# Side-chain choices in a nanobody against a DUF3717 protein

The target is a DUF3717 domain-containing protein from Burkholderiaceae, and the sequence used here may be just one domain of it.

Target sequence: MNTGTILSIDQLERAINIWRARQPSVEGDPILCREARVLAEPYALMILSRETQIDAAHLSDTQRAAFDGAFSR

Starting nanobody (VHH): EVQVVESGGGLVQPGGSLRLSCAASGFSSGFSNVSLGWYRQAPGNQHERVAIILFDGRTYYPDSVKGRFTISRDNAKNTGYLQMNSLKSEDTAVYYCAAHSIAELTPAYWGQGTQVTVSS

Predicted starting complex, target first:
């Protein structure tokens, strides 16, 4: 994993919202799709830790793939 | 409407124990999507995170409380708990609970706090 790349909480929110738009939850079901849910974990931790940035090296391979996949066409 | 309410604070001797409760209600997506955090602030100090439990049950503790504090949750009661053992005078603070739902992407909701005083 590369170190020194800093991700903001806003970038995580944007990635989560991109996945939510691609794979919307079923009506009445609050469950996020797999990629959004994988990213919601570090997001919740950042919210509860009151941190606005995270070193991308702290993301798992699955989380990093979900993040990068949000910005791929 | 979301409500977060702490309870269980009080006066305790060094070495004693307390259990704090955090009732979190009003989330439209339900409590099972809610992650909880406990924080404390003593006068003149910054807020210190003392425990986090994520919606899937994973927990995180700083070294200052690891092994002494345990965070847990009871989804049937919409409540999280902080078991505090082997309390020390430096644990004296106002303890706050925060709740965050992954379904909402909103900032955390905070309670008003409960006082814990560790004194002989």
């Amino acid at each position: 994993m590369n170190t020194g790349t800093i991700l903001s909480i806003d970038q995580l929110e944007r990635a989560i919202n991109i996945w939510r738009a691609r794979q919307p939850s079923v009506e009445g079901d609050p469950i996020l799709c797999r990629e959004a849910r994988v990213l919601a974990e570090p997001y919740a931790l950042m919210i509860l830790s009151r941190e606005t940035q995270i070193d991308a090296a702290h993301l798992s391979d699955t989380q990093r793939a979900a993040f990068d996949g949000a910005f791929s066409r | 409407e979301v409500q977060v309410v702490e309870s269980g604070g009080g006066l305790v001797q060094p070495g004693g124990s307390l259990r704090l409760s955090c009732a979190a209600s009003g989330f439209s997506s339900g409590f099972s999507n809610v992650s909880l955090g406990w924080y404390r602030q003593a006068p003149g100090n910054q807020h210190e995170r003392v425990a986090i439990i994520l919606f899937d049950g994973r927990t995180y503790y700083p070294d200052s409380v690891k092994g002494r504090f345990t965070i847990s949750r009871d989804n049937a009661k919409n409540t999280g708990y902080l078991q505090m053992n082997s309390l020390k005078s430096e644990d004296t603070a106002v303890y706050y609970c925060a709740a965050h739902s992954i379904a909402e992407l909103t900032p955390a909701y905070w309670g008003q706090g409960t006082q814990v005083t560790v004194s002989s």

The site is mostly helical. It takes in target E13, I16, N17 and R20, a second helical stretch from target R37 to S49, and the target's loop residues P30, I31, L32 and R50.

All structures and outcomes described here are predicted by a model, and none has been measured in an experiment. Each step makes one mutation in the best design so far. Numbering is sequential along each chain and follows no antibody scheme. Residues belong to the binder unless marked as the target's.

## CDR3 and CDR1 at the interface

What does L105I do in CDR3, where the leucine lies against target I16, R20 and Y43? Predicted binding is essentially unchanged, and leucine stays. Isoleucine keeps target I16 and Y43 and trades R20 for E13, so either aliphatic shape seems to suit this patch.

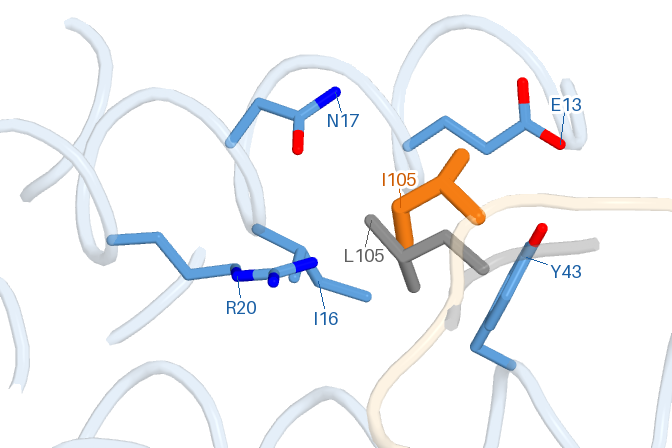
L105I is shown near target E13, I16, R20 and Y43, with the old side chain gray, the new one orange and the target's residues blue. Only one of the repeated predictions is pictured each time, with dashes for its possible hydrogen bonds; the text follows the consensus of the predictions, so the two can differ.

N33 in CDR1 only grazes target P30 and R37, so how does N33W fare? It ranks about the same and is not kept. Tryptophan rests on target I31, L32 and R37, but L105 loses target I16 and R20. The gain in one place may be offset by the loss in the other.

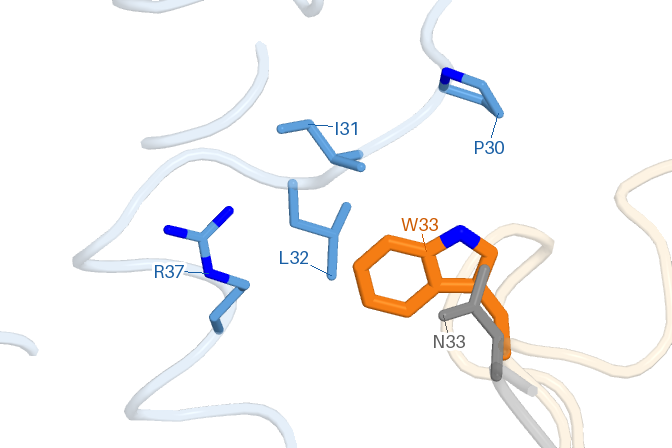
N33W is shown with target P30, I31, L32 and R37.

What happens when L36K puts a charge at a CDR1 position that hardly reaches target L48? The variant scores about level, and leucine remains. Lysine makes equally little contact, which suggests that this side chain contributes little to the interface.

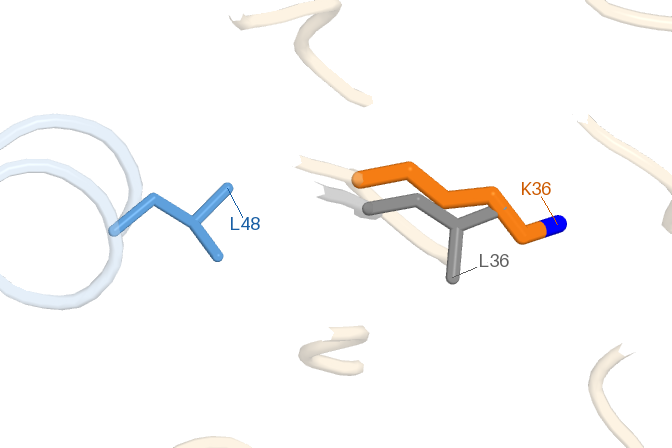
L36K appears beside target L48.

How about A108P in CDR3, where alanine just brushes target I47 and L48? Predicted binding is improved, and the mutation is carried forward. Proline settles against target I47, although L105 loses target R20. The ring probably helps by adding nonpolar contact, and it may also stiffen the loop.

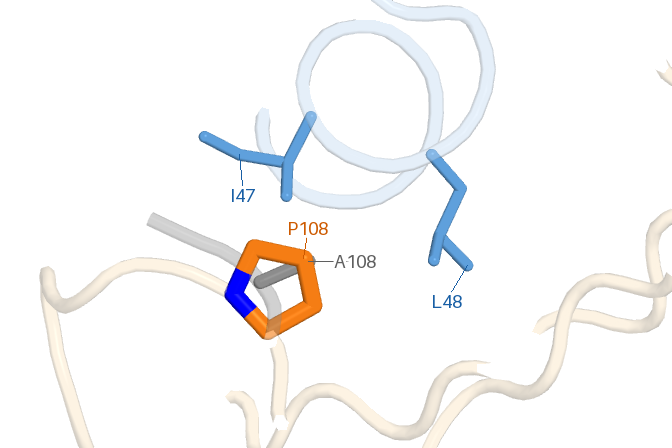
A108P is drawn with target I47 and L48.

## CDR2 and other residues facing the target's E41–S49 stretch

I52 in CDR2 sits against target L45, L48 and S49, so what follows from I52Q? The variant ranks far worse and is dropped. The model gives it no reliable placement on the target, so its contacts cannot be read. A likely cause is that a polar amide is a poor partner for the two target leucines.

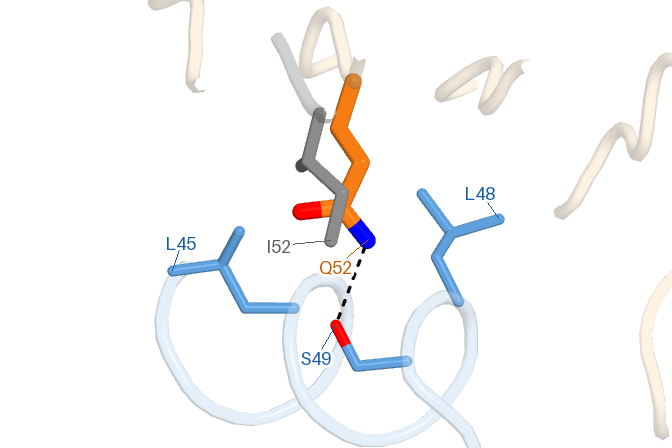
I52Q is shown with target L45, L48 and S49.

What is the effect of F55I, which removes a CDR2 ring lying on target A40 and E41? It makes a poorer predicted binder, so phenylalanine stays. Isoleucine reaches only target E41. Nearby, L54 loses target E41 and A44, and R58 no longer nestles against target E41. The flat ring may help seat this whole part of the loop.

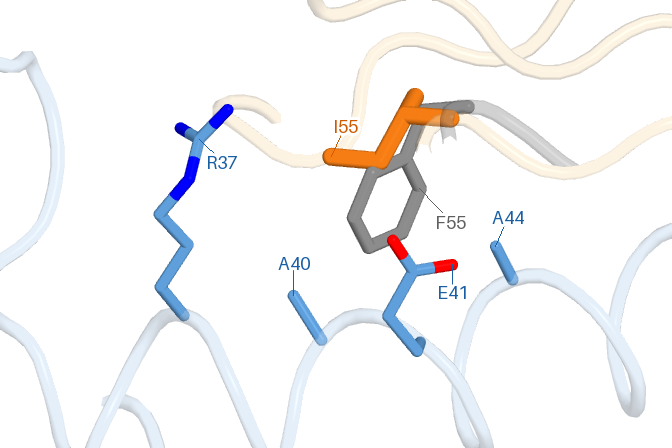
F55I appears among target R37, A40, E41 and A44.

In CDR3, H100 meets target Y43, A44 and I47, so how does the larger ring of H100W compare? It is inferior by the score and is set aside. Tryptophan touches the same residues, but the binder shifts. Y39 loses its hydrogen bond to the backbone of target L48, and L54 leaves target A44 and L45. New contacts form between R49 and target L48, I52 and target A44, and F55 and target L32. Apparently the extra bulk fits only in a less favorable pose.

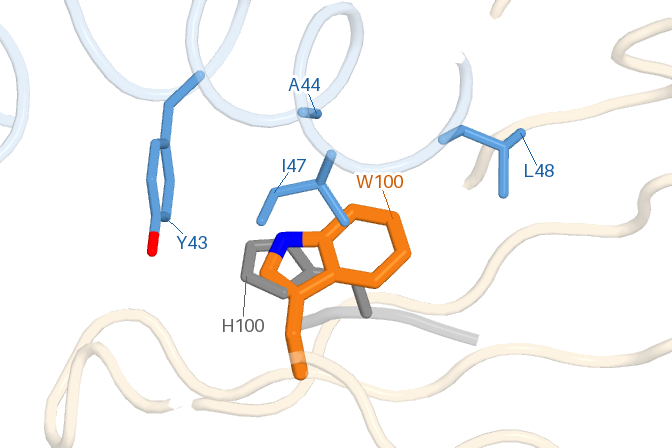
H100W is drawn with target Y43, A44, I47 and L48.

What comes of L36V, which shortens the CDR1 leucine that skims target L48? The ranking hardly moves, and leucine is retained. Valine's contact is just as faint, again suggesting that the target senses little of this side chain.

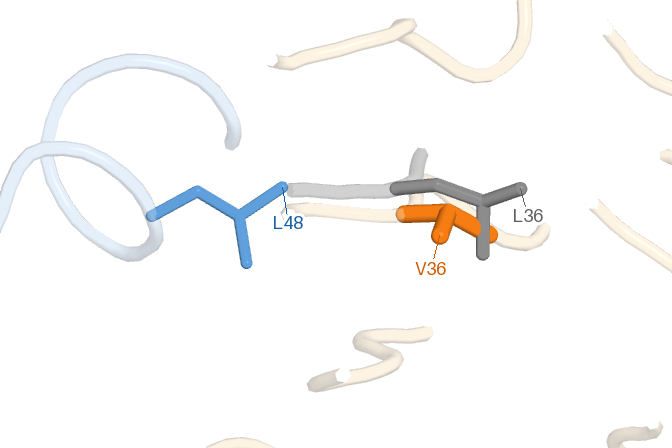
L36V is shown next to target L48.

R58 in CDR2 lies along target E41 and forms a salt bridge with it, so what does R58K do? It scores above the best design so far, and K58 is kept along with P108. Lysine preserves both interactions. Elsewhere A103 gains target P30, while L54 loses target E41 and W110 loses target R50. Both side chains offer the glutamate a positive charge, and the contacts do not explain why lysine is preferred.

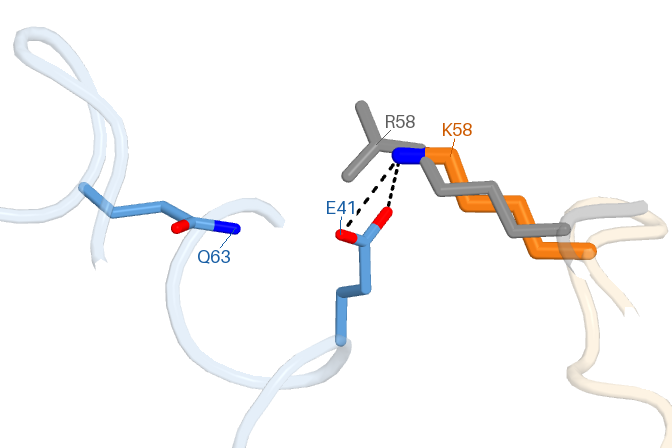
R58K appears with target E41 and Q63.

With F55 now resting on target A40, E41 and A44, where does F55W rank? Predicted binding is reduced, and phenylalanine is kept. Tryptophan holds target A40 and E41 but not A44. L54 also loses target A44 and L45, and N33 loses a hydrogen bond to target R37. In exchange, Y39 leans on target L48, and H47 touches and hydrogen-bonds to target R50. Both the smaller and the larger replacement separate L54 from target A44, so phenylalanine seems to fit best alongside its neighbor.

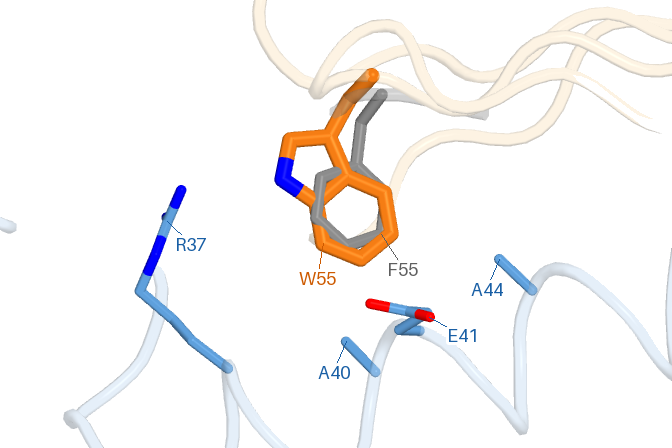
F55W is shown among target R37, A40, E41 and A44.

## CDR1 and CDR3 near target P30, Y43 and L48

What happens when S29D makes an acid of the CDR1 serine that touches target P30? Predicted binding is about the same, and serine stays. Aspartate scarcely reaches target P30, and A103 loses both that proline and its backbone hydrogen bond to target R20. New contacts of Y39 with target L48 and of F55 with target R37 may make up the difference.

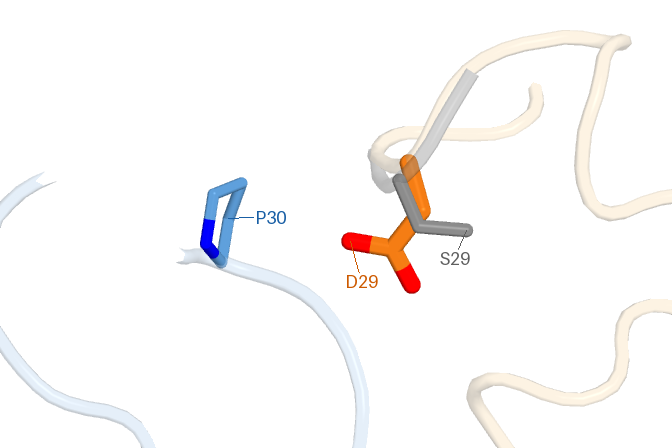
S29D is drawn beside target P30.

T106 in CDR3 has only a glancing contact with target Y43, so what if T106G removes its side chain? The variant is superior by the score and becomes the best design so far. Glycine makes a backbone hydrogen bond to target Y43, while A103 loses target P30. Glycine allows backbone angles that other residues resist, which plausibly lets the loop form this bond.

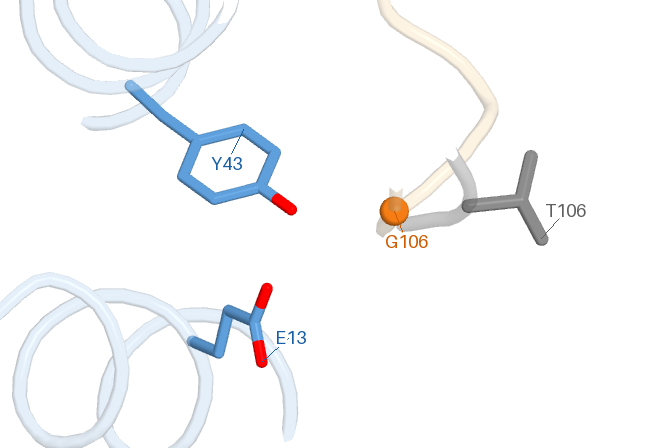
T106G appears with target E13 and Y43.

How does S35I fare in CDR1, where serine lightly touches target A44 and L48? It is a far poorer predicted binder and is discarded. No dependable pose emerges for it. Although the target residues here are nonpolar, there may be too little room for a larger, branched side chain.

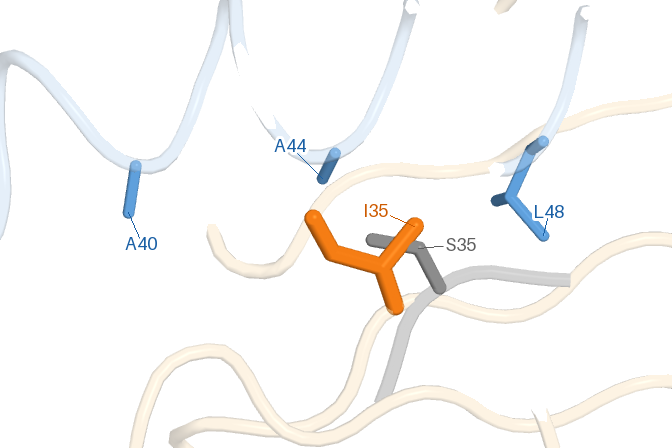
S35I is shown with target A40, A44 and L48.

And L36I, which moves the branch point of the leucine at the fringe of target L48? It ranks on a par with the best design so far, which keeps its leucine. Isoleucine also makes only marginal contact, in keeping with the indifference seen for lysine and valine.

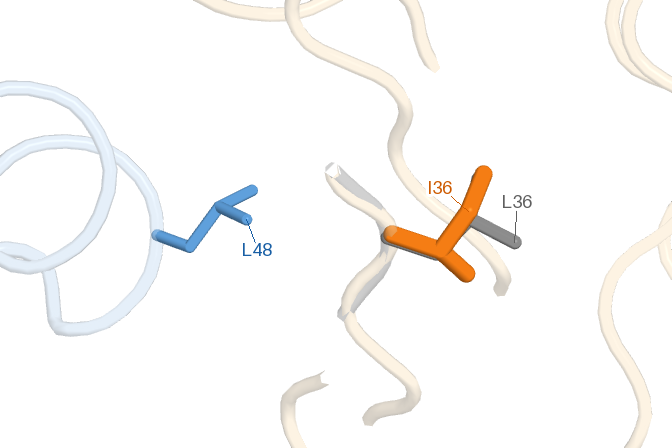
L36I is drawn beside target L48.

What does G106Y do to the CDR3 position whose backbone bonds to target Y43? It scores below the glycine design, so G106 remains. The hydrogen bond is gone, tyrosine finds no consistent partner on the target, and P108 loses target L48. Neither threonine nor tyrosine makes the bond, which supports the idea that it depends on glycine's small size or flexibility.

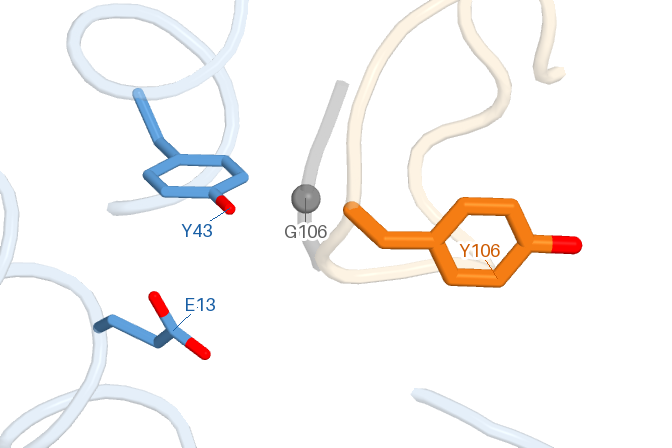
G106Y is shown with target E13 and Y43.

G37 in CDR1 is only just in contact with target L48, so what results from G37W? Predicted binding is greatly reduced, and glycine stays. The model cannot place this variant with confidence. The large indole may crowd the target or disturb the binder's own packing.

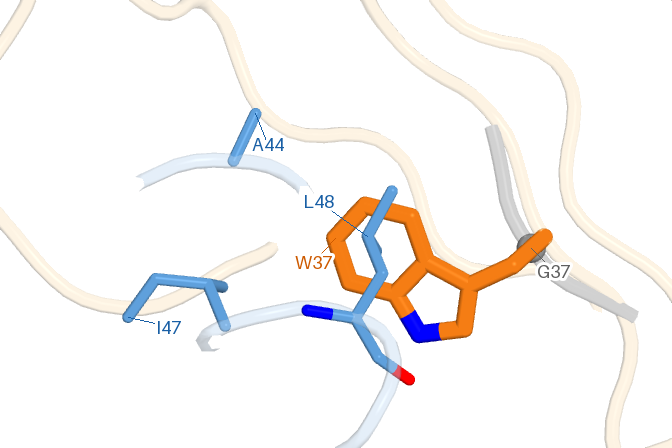
G37W is laid onto the earlier design's pose, with target A44, I47 and L48.

## The whole interface

The best design overall carries A108P, R58K and T106G. It ranks far better than the start, and its predicted interface is moderately confident.

Final sequence: EVQVVESGGGLVQPGGSLRLSCAASGFSSGFSNVSLGWYRQAPGNQHERVAIILFDGKTYYPDSVKGRFTISRDNAKNTGYLQMNSLKSEDTAVYYCAAHSIAELGPPYWGQGTQVTVSS

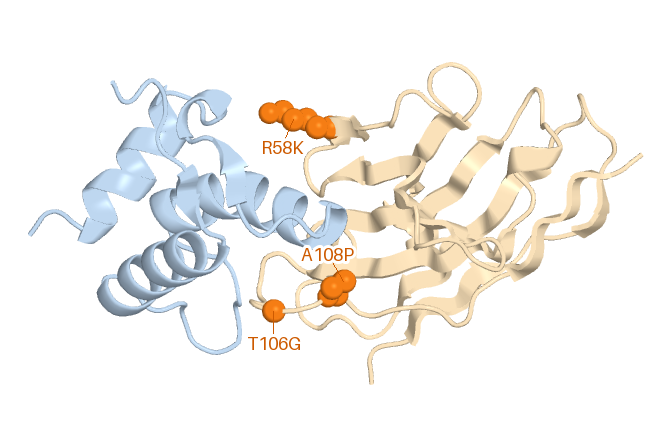
The whole final complex has the target in pale blue, the binder in pale orange and the side chains that differ from the start as orange spheres.

The predictions favor a binder that covers the target's nonpolar helical face with closely fitting side chains. That means aliphatic I52 on target L45 and L48, the phenyl ring of F55 on target A40, E41 and A44, compact H100 on target Y43, A44 and I47, and P108 on target I47 and L48. L54, Y60 and I102 add further packing, though no step varies them. At position 105, leucine and isoleucine serve about equally.

Among the polar contacts, the predictions prefer lysine to arginine at position 58 opposite target E41, and glycine at 106 with its backbone bond to target Y43. The modelled interface also has hydrogen bonds from Y39 to the backbone of target L48 and from the A103 backbone to target R20.

Positions 29, 33 and 36 tolerate the mutations tried without benefiting from them. The predictions disfavor isoleucine or tryptophan at 55, tryptophan at 100 and tyrosine at 106. They count most heavily against polar glutamine at 52 and against added bulk at 35 and 37, where a light contact need not mean there is room to fill.